# Binding a hydrophobic site on an SRPBCC family protein

Leucine, isoleucine and tryptophan side chains on loops, flanked by an aspartate and an arginine, pose a problem: a binder must cover the oily surfaces without stranding the charges away from water. This site belongs to an SRPBCC family protein from Actinomycetota, and its partner is a 63-residue helical minibinder. Every structure and binding outcome here is computed rather than measured.

Target sequence: MVRIGVWGAVTVAGAGAAAGYLGLVTGALALDIGLGRRTRPLGPQTVEIAAPREVVFDVIARPYLGRATRAMREKVQVLERGSDLVLAAHHTPVAGGRLTATTVETVRFTRPERVDFRLVRGPVPAVTESFILTTEQASGTRLVYEGDLATDLWRAGQWWGGLVAPRWEATVAASLAAVKREAERRAAHR

Starting binder: MSRMKEIAKKAVLEPDEITDEEADEFIRFLLKYKFTAEKVKKFKEAVKDDDLDAFFAELEAAQ

Co-folded model of the target and the binder:
Amino acid sequence: MVRIGVWGAVTVAGAGAAAGYLGLVTGALALDIGLGRRTRPLGPQTVEIAAPREVVFDVIARPYLGRATRAMREKVQVLERGSDLVLAAHHTPVAGGRLTATTVETVRFTRPERVDFRLVRGPVPAVTESFILTTEQASGTRLVYEGDLATDLWRAGQWWGGLVAPRWEATVAASLAAVKREAERRAAHR
Amino acid sequence: MSRMKEIAKKAVLEPDEITDEEADEFIRFLLKYKFTAEKVKKFKEAVKDDDLDAFFAELEAAQ
Repeated sequence: MVRIGVWGAVTVAGAGAAAGYLGLVTGALALDIGLGRRTRPLGPQTVEIAAPREVVFDVIARPYLGRATRAMREKVQVLERGSDLVLAAHHTPVAGGRLTATTVETVRFTRPERVDFRLVRGPVPAVTESFILTTEQASGTRLVYEGDLATDLWRAGQWWGGLVAPRWEATVAASLAAVKREAERRAAHR
Repeated sequence: MSRMKEIAKKAVLEPDEITDEEADEFIRFLLKYKFTAEKVKKFKEAVKDDDLDAFFAELEAAQ
């Protein structure tokens, strides 16, 4: 079963000519062609979390390595699992919930200080990202997100990257806020 | 088709020398033949092996 999201392509069935054309164009811009490649930075984004680093790490890792709730499985689907490396699909509602954006990423865990993501399939040819966790005074954690986004096809890809990157970073910001809330909730209970 | 073969070679072999117009033409070519990751791989190999005539013949036959 092929899963299709707005980040990869739009299925032609039931779509108008304009929607079909947009699907072809966005699909081409997402291909990892390796031609006319340009890169741009993602982040950095920093959040201070009032919780021990191990707690923060466990919150980040739970959808991938732990027992996922039904709600978690609707957003993150583990496709393959090793001891410290996971292949996962991430599903994000877009267009007011009418469509689902799906990315496939490898996620590597280096407990307790970092998590590394690498895009396998998504709206652009390549993304690499890291969450970096540093212990701070008084049992706090600094979490820093940073990464790079690459596009192919010269200025057309670069233009597309300019549309994707801000939305990508907004999703990251929401994830960081969620991690902070949950980690601080756990720390307050023990 | 001769022009597109030249643009295709340039896109792979001299990507920094391609003009914006040539890049746009190359992109339209990718769309016309609905390139997939598999076709991109075969395309790059055809350029490297100097076998682009055969590659284009296969694309036309599949239309």

Each trial mutates the binder and is judged against the baseline, the best design so far.

## The helices facing the target loops

Q: Should Phe26Tyr + Val40Ala be considered a gain-of-binding variant?

A: No, predicted binding falls sharply. In the baseline, Phe26 on helix 2 lies against target Leu35, Leu153 and Trp154, while Val40 on helix 3 meets target Ile33. The variant cannot be placed reliably. A buried hydroxyl, a gap left by alanine, or both could be responsible.

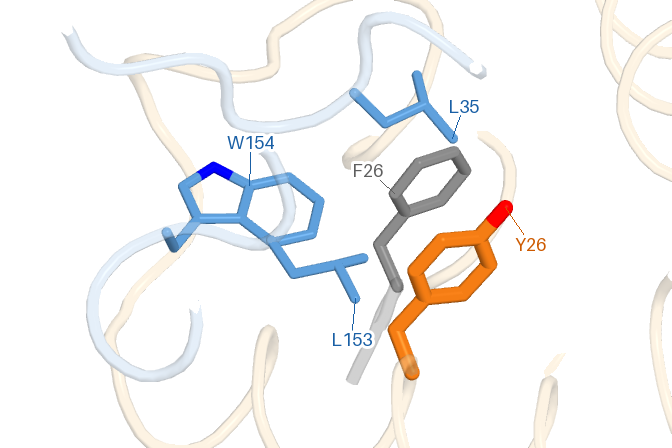
Phe26Tyr, with the old side chain gray, the new one orange, and target Leu35, Leu153 and Trp154 blue. The close-ups each come from a single predicted structure, whose polar contacts are dashed; the description keeps to bonds found in a majority of the models.

Q: How would binding shift if the binder took on Val12Thr?

A: It is predicted to strengthen, and this becomes the baseline. Val12 on helix 1 rests on target Leu35, which the more polar threonine only grazes. Two hydrogen bonds to the target disappear elsewhere, but binder Ala11 now reaches target Leu35, and binder Phe26 and Leu30 reach target Ile33. The broader hydrophobic contact may outweigh those losses.

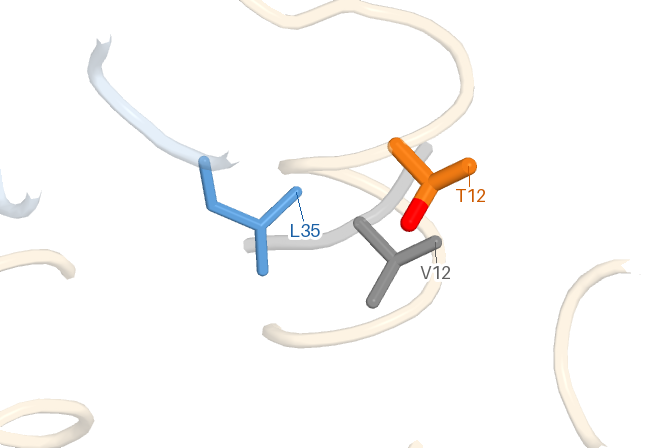
Val12Thr beside target Leu35.

Q: Would you expect Val40Ile to loosen the binder's hold?

A: Yes, the modelled hold loosens greatly. Valine touches target Leu31 and Ile33, whereas isoleucine keeps only Ile33. The contacts gained with Thr12 vanish and the two hydrogen bonds return, suggesting that one extra carbon pushes the binder toward its earlier seating.

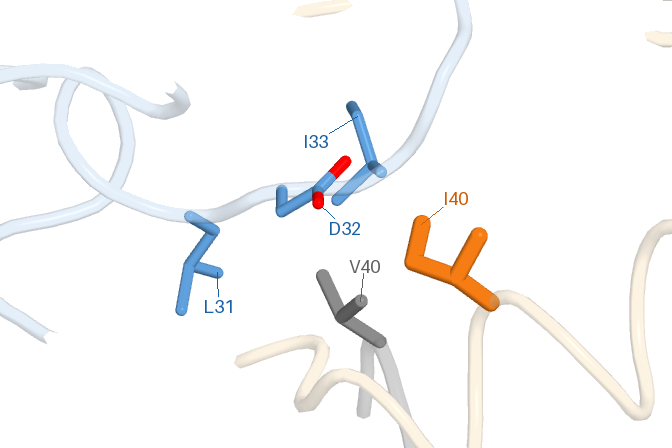
Val40Ile with target Leu31, Asp32 and Ile33.

Q: Does Phe43Gln count as a gain-of-binding variant?

A: No, it loses much of its predicted binding. Phe43 on helix 3 covers target Ile33 and Leu35, and with glutamine no convincing complex emerges. A polar amide is probably a poor substitute for a ring against these oily side chains.

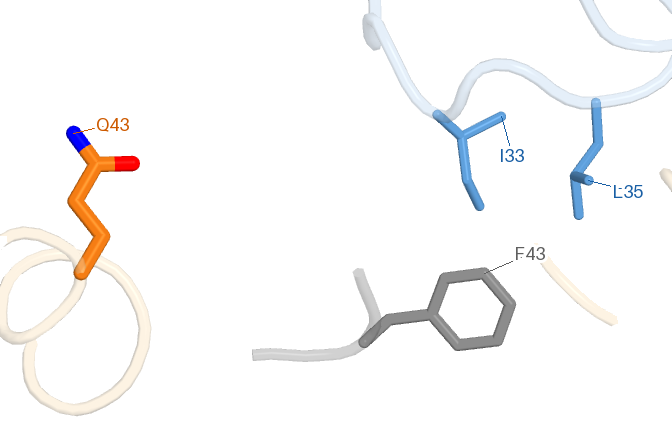
Phe43Gln overlaid on the earlier pose, with target Ile33 and Leu35.

## The binder's loops and adjoining helices

Q: How would binding respond to Pro15Val + Ile27Glu?

A: It is expected to weaken severely. Loop residue Pro15 has no lasting target contact, while Ile27 on helix 2 leans on target Leu153. The variant's placement is uncertain. Charge beside leucine or a floppier loop could each be costly.

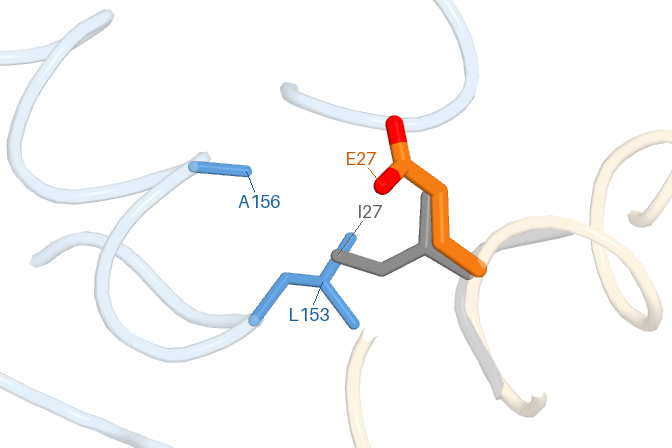
Ile27Glu overlaid on the earlier pose, with target Leu153 and Ala156.

Q: Would Lys34Met loosen the hold on the target?

A: Yes, the computed hold is far weaker. Loop residue Lys34 rests against target Leu24, and the methionine variant finds no dependable position. Methionine ordinarily suits a leucine neighbour, so that contact does not explain the loss.

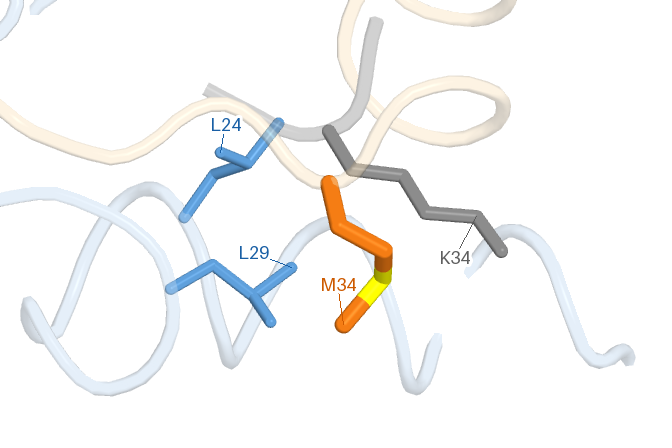
Lys34Met with target Leu24 and Leu29.

Q: Should Asp20Gln + Ala37Pro be considered a gain-of-binding variant?

A: Yes, it gains predicted binding, and both mutations join the baseline. On helix 2, position 20 trades its salt bridge with target Arg155 for a hydrogen bond. Early in helix 3, proline settles against target Leu31, which alanine only brushed. Either mutation could supply the gain.

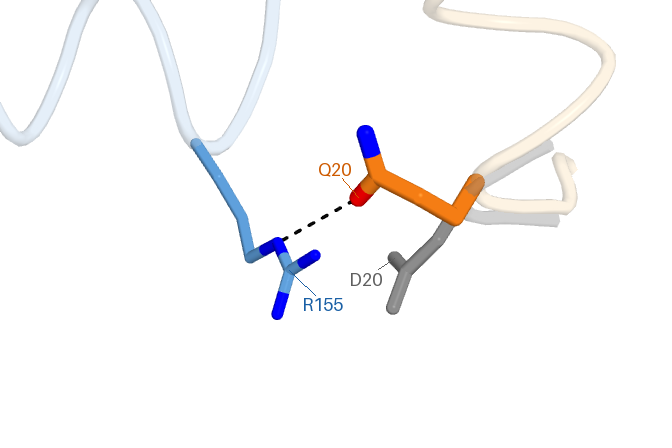
Asp20Gln beside target Arg155.

## Around target Ile33 and Leu35

Q: How would binding shift with Ala11Pro + Val40Ile?

A: It is predicted to weaken greatly, leaving no trustworthy bound arrangement. Ala11 on helix 1 fits against target Leu35 and Trp154, and Val40 against target Leu31 and Ile33. Val40Ile already fares badly alone, and proline may distort helix 1, but its share is unknown.

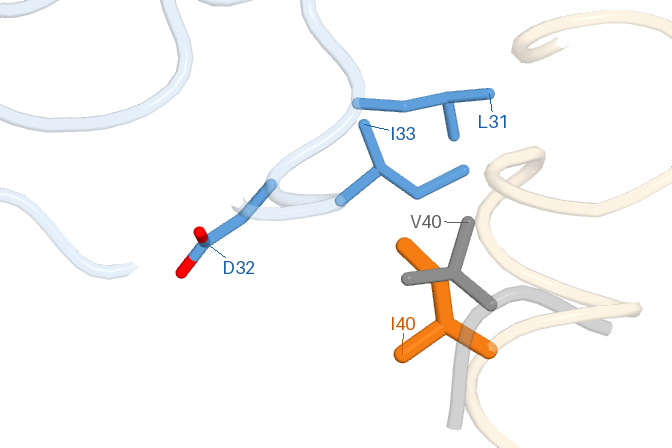
Val40Ile overlaid on the earlier pose, with target Leu31, Asp32 and Ile33.

Q: Would you expect Phe26Leu to loosen the hold?

A: Yes, the modelled hold loosens drastically. Phe26 spans target Ile33, Leu35, Leu153 and Trp154, linking two loops. The leucine variant has no clear docking position, so hydrophobicity without the broad ring seems insufficient.

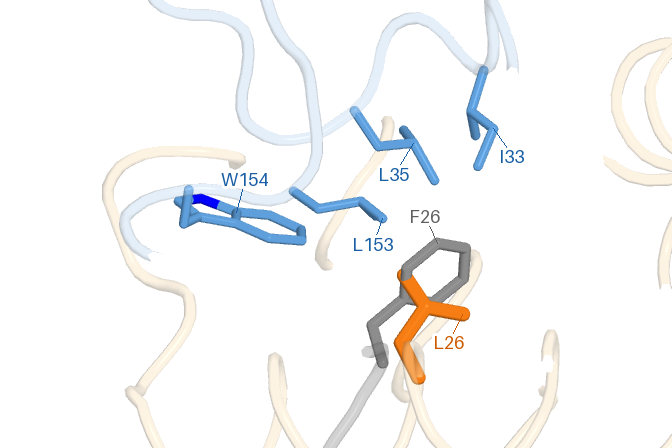
Phe26Leu with target Ile33, Leu35, Leu153 and Trp154.

Q: Is Phe26Ser a gain-of-binding variant?

A: No, computed binding drops steeply, and the complex is again poorly defined. Small, polar serine probably leaves a cavity where the ring met those four target residues.

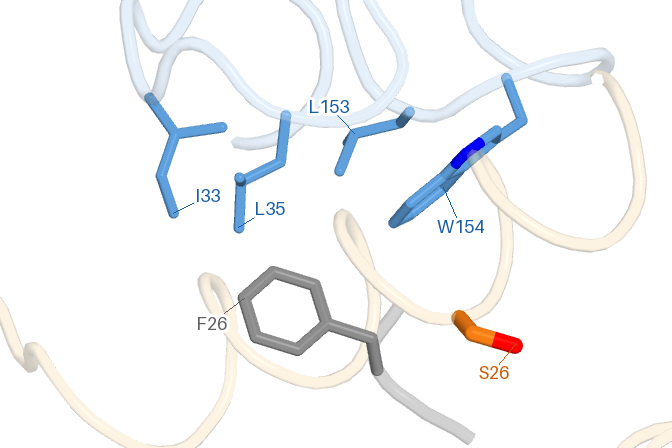
Phe26Ser overlaid on the earlier pose, with target Ile33, Leu35, Leu153 and Trp154.

Q: How would binding shift if the binder took on Ala8Val?

A: It is expected to strengthen, and Val8 enters the baseline. Ala8 on helix 1 makes no consistent contact, while valine just reaches target Leu35. Meanwhile binder Gln20 loses its hydrogen bond to target Arg155, and binder Lys34 leaves target Leu24. Extra hydrophobic cover may help, though so light a touch hardly explains the gain.

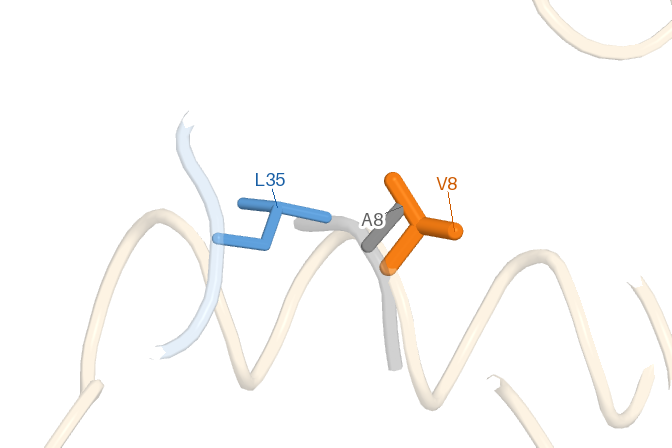
Ala8Val beside target Leu35.

## Along helix 2 and the rim

Q: Would Ala23Lys + Glu38Gln loosen the binder's hold?

A: No, the predicted hold is about the same, and the baseline stays. Like alanine, Lys23 on helix 2 touches target Trp154, but it brings positive charge near target Arg38. Its hydrocarbon stem may preserve enough packing to tolerate that repulsion. Position 38 on binder helix 3 has no steady partner in either form.

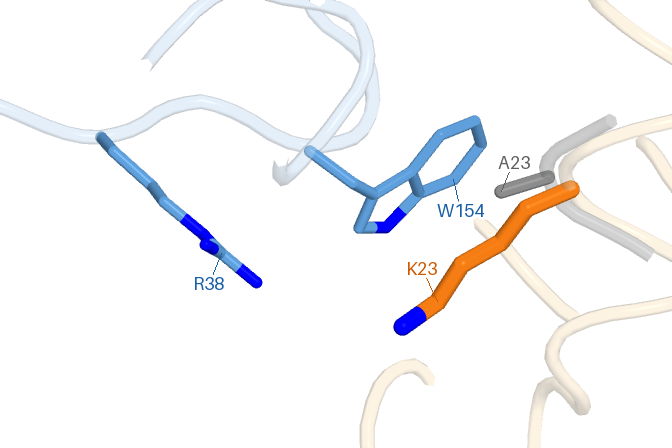
Ala23Lys with target Arg38 and Trp154.

Q: Should Arg28Pro be considered a gain-of-binding variant?

A: No, modelled binding is far poorer. Neither residue keeps contact with the target, and binder Gln20 even regains packing against target Arg155, so contacts do not account for this. Proline lacks a backbone amide hydrogen and plausibly disrupts helix 2.

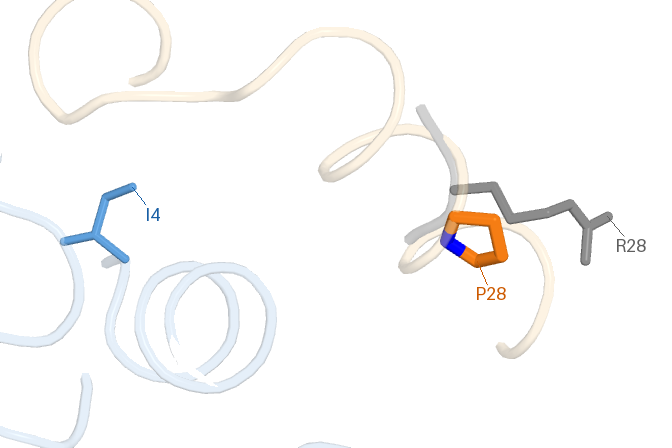
Arg28Pro with target Ile4.

## The flanks at target Trp154 and Asp32

Q: How would binding respond to Ala11Val?

A: It is predicted to weaken sharply. The methyl group of Ala11 nestles against target Leu35 and Trp154, and with valine the binder cannot be confidently positioned. The space may be too tight for branching.

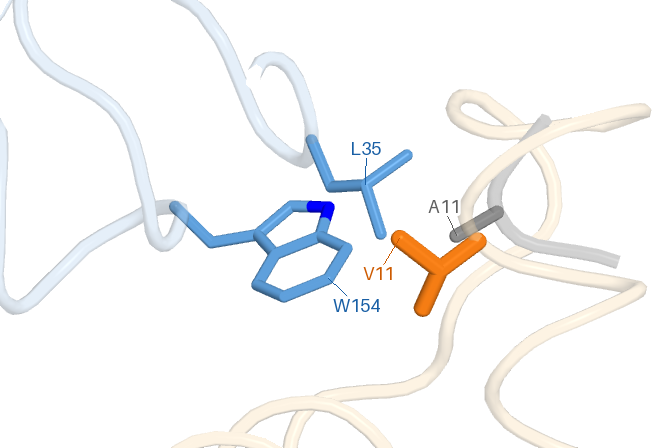
Ala11Val overlaid on the earlier pose, with target Leu35 and Trp154.

Q: Would you expect Ala11Glu to loosen the hold?

A: Yes, the computed hold loosens greatly, with no reliable fit. Glutamate adds both bulk and charge beside target Leu35 and Trp154, and probably neither is welcome.

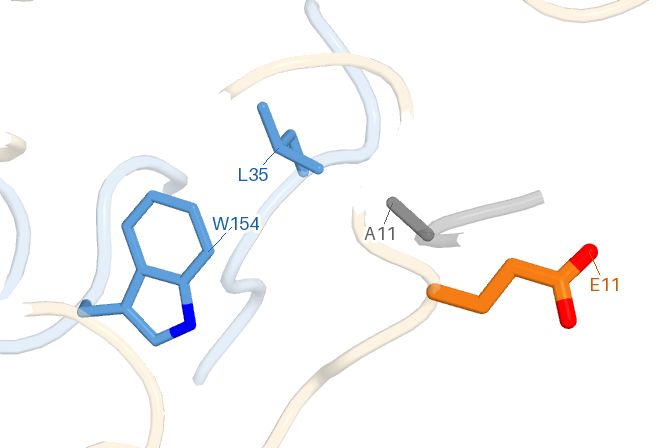
Ala11Glu with target Leu35 and Trp154.

Q: Does Asp24Tyr + Lys44Ile count as a gain-of-binding variant?

A: No, the predicted loss is large, and the binding geometry becomes uncertain. Asp24 on helix 2 has no persistent contact in the baseline. Lys44 on helix 3 forms a salt bridge with target Asp32, hydrogen-bonds to its backbone and lies along target Ile33. Isoleucine cannot make those polar links, a likely cost, although tyrosine may contribute.

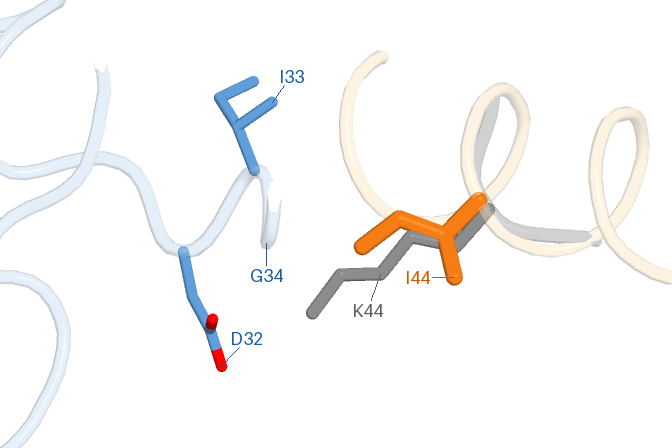
Lys44Ile overlaid on the earlier pose, with target Asp32, Ile33 and Gly34.

Q: How would binding shift with Ala11Leu?

A: It is expected to weaken severely, and no credible complex forms. Leucine is hydrophobic and favors helices, so size is the likeliest reason it cannot replace alanine against target Leu35 and Trp154.

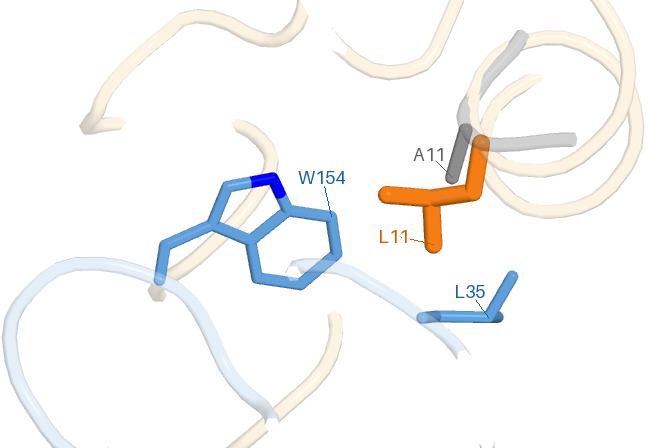
Ala11Leu overlaid on the earlier pose, with target Leu35 and Trp154.

Q: Would Phe35Trp + Lys44Arg loosen the hold on the target?

A: Yes, the modelled hold is much weaker, and the placement doubtful. Loop residue Phe35 skims target Leu31 and Ile33, where tryptophan might crowd. Arginine keeps the charge but may miss lysine's geometry at target Asp32. The trial cannot separate these effects.

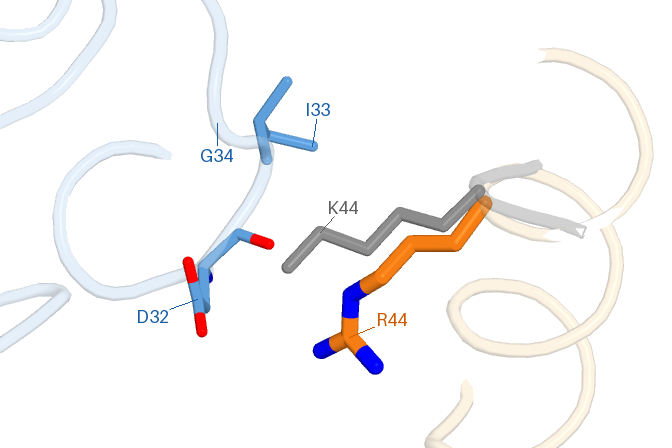
Lys44Arg overlaid on the earlier pose, with target Asp32, Ile33 and Gly34.

## The whole interface

The best design carries Ala8Val + Val12Thr + Asp20Gln + Ala37Pro. It is predicted to bind far better than the start, with a confidently modelled interface.

Final binder: MSRMKEIVKKATLEPDEITQEEADEFIRFLLKYKFTPEKVKKFKEAVKDDDLDAFFAELEAAQ

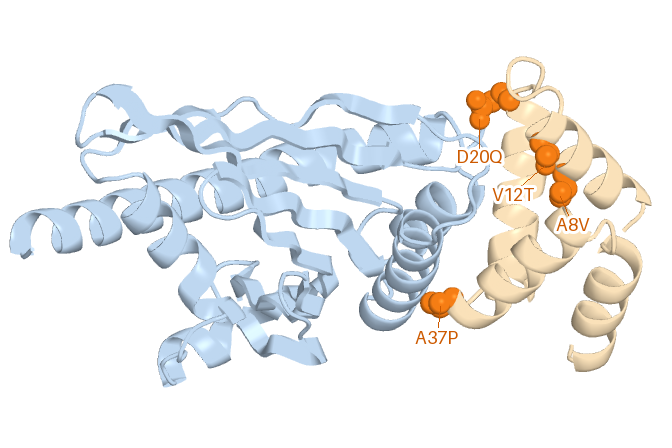
The final complex, with the target pale blue, the binder pale orange and side chains that differ from the start as orange spheres.

The predictions favor a closely fitted hydrophobic face centered on binder Phe26, whose ring spans target Ile33, Leu35, Leu153 and Trp154. Around it they favor a tiny alanine at 11, valine at 40 and phenylalanine at 43. Binder Ile18 and Ala23 cover target Trp154, binder Ile27 and Leu30 meet target Leu153, and binder Leu31 meets target Leu24 and Val25.

At the edges, the predictions favor binder Val8 and Thr12. Binder Pro37 covers target Leu31 and binder Lys44 pairs with target Asp32, though neither position is tested alone. They argue against enlarging position 11 or 40, replacing Phe26, making position 43 polar, putting methionine at 34, or placing proline within helix 2.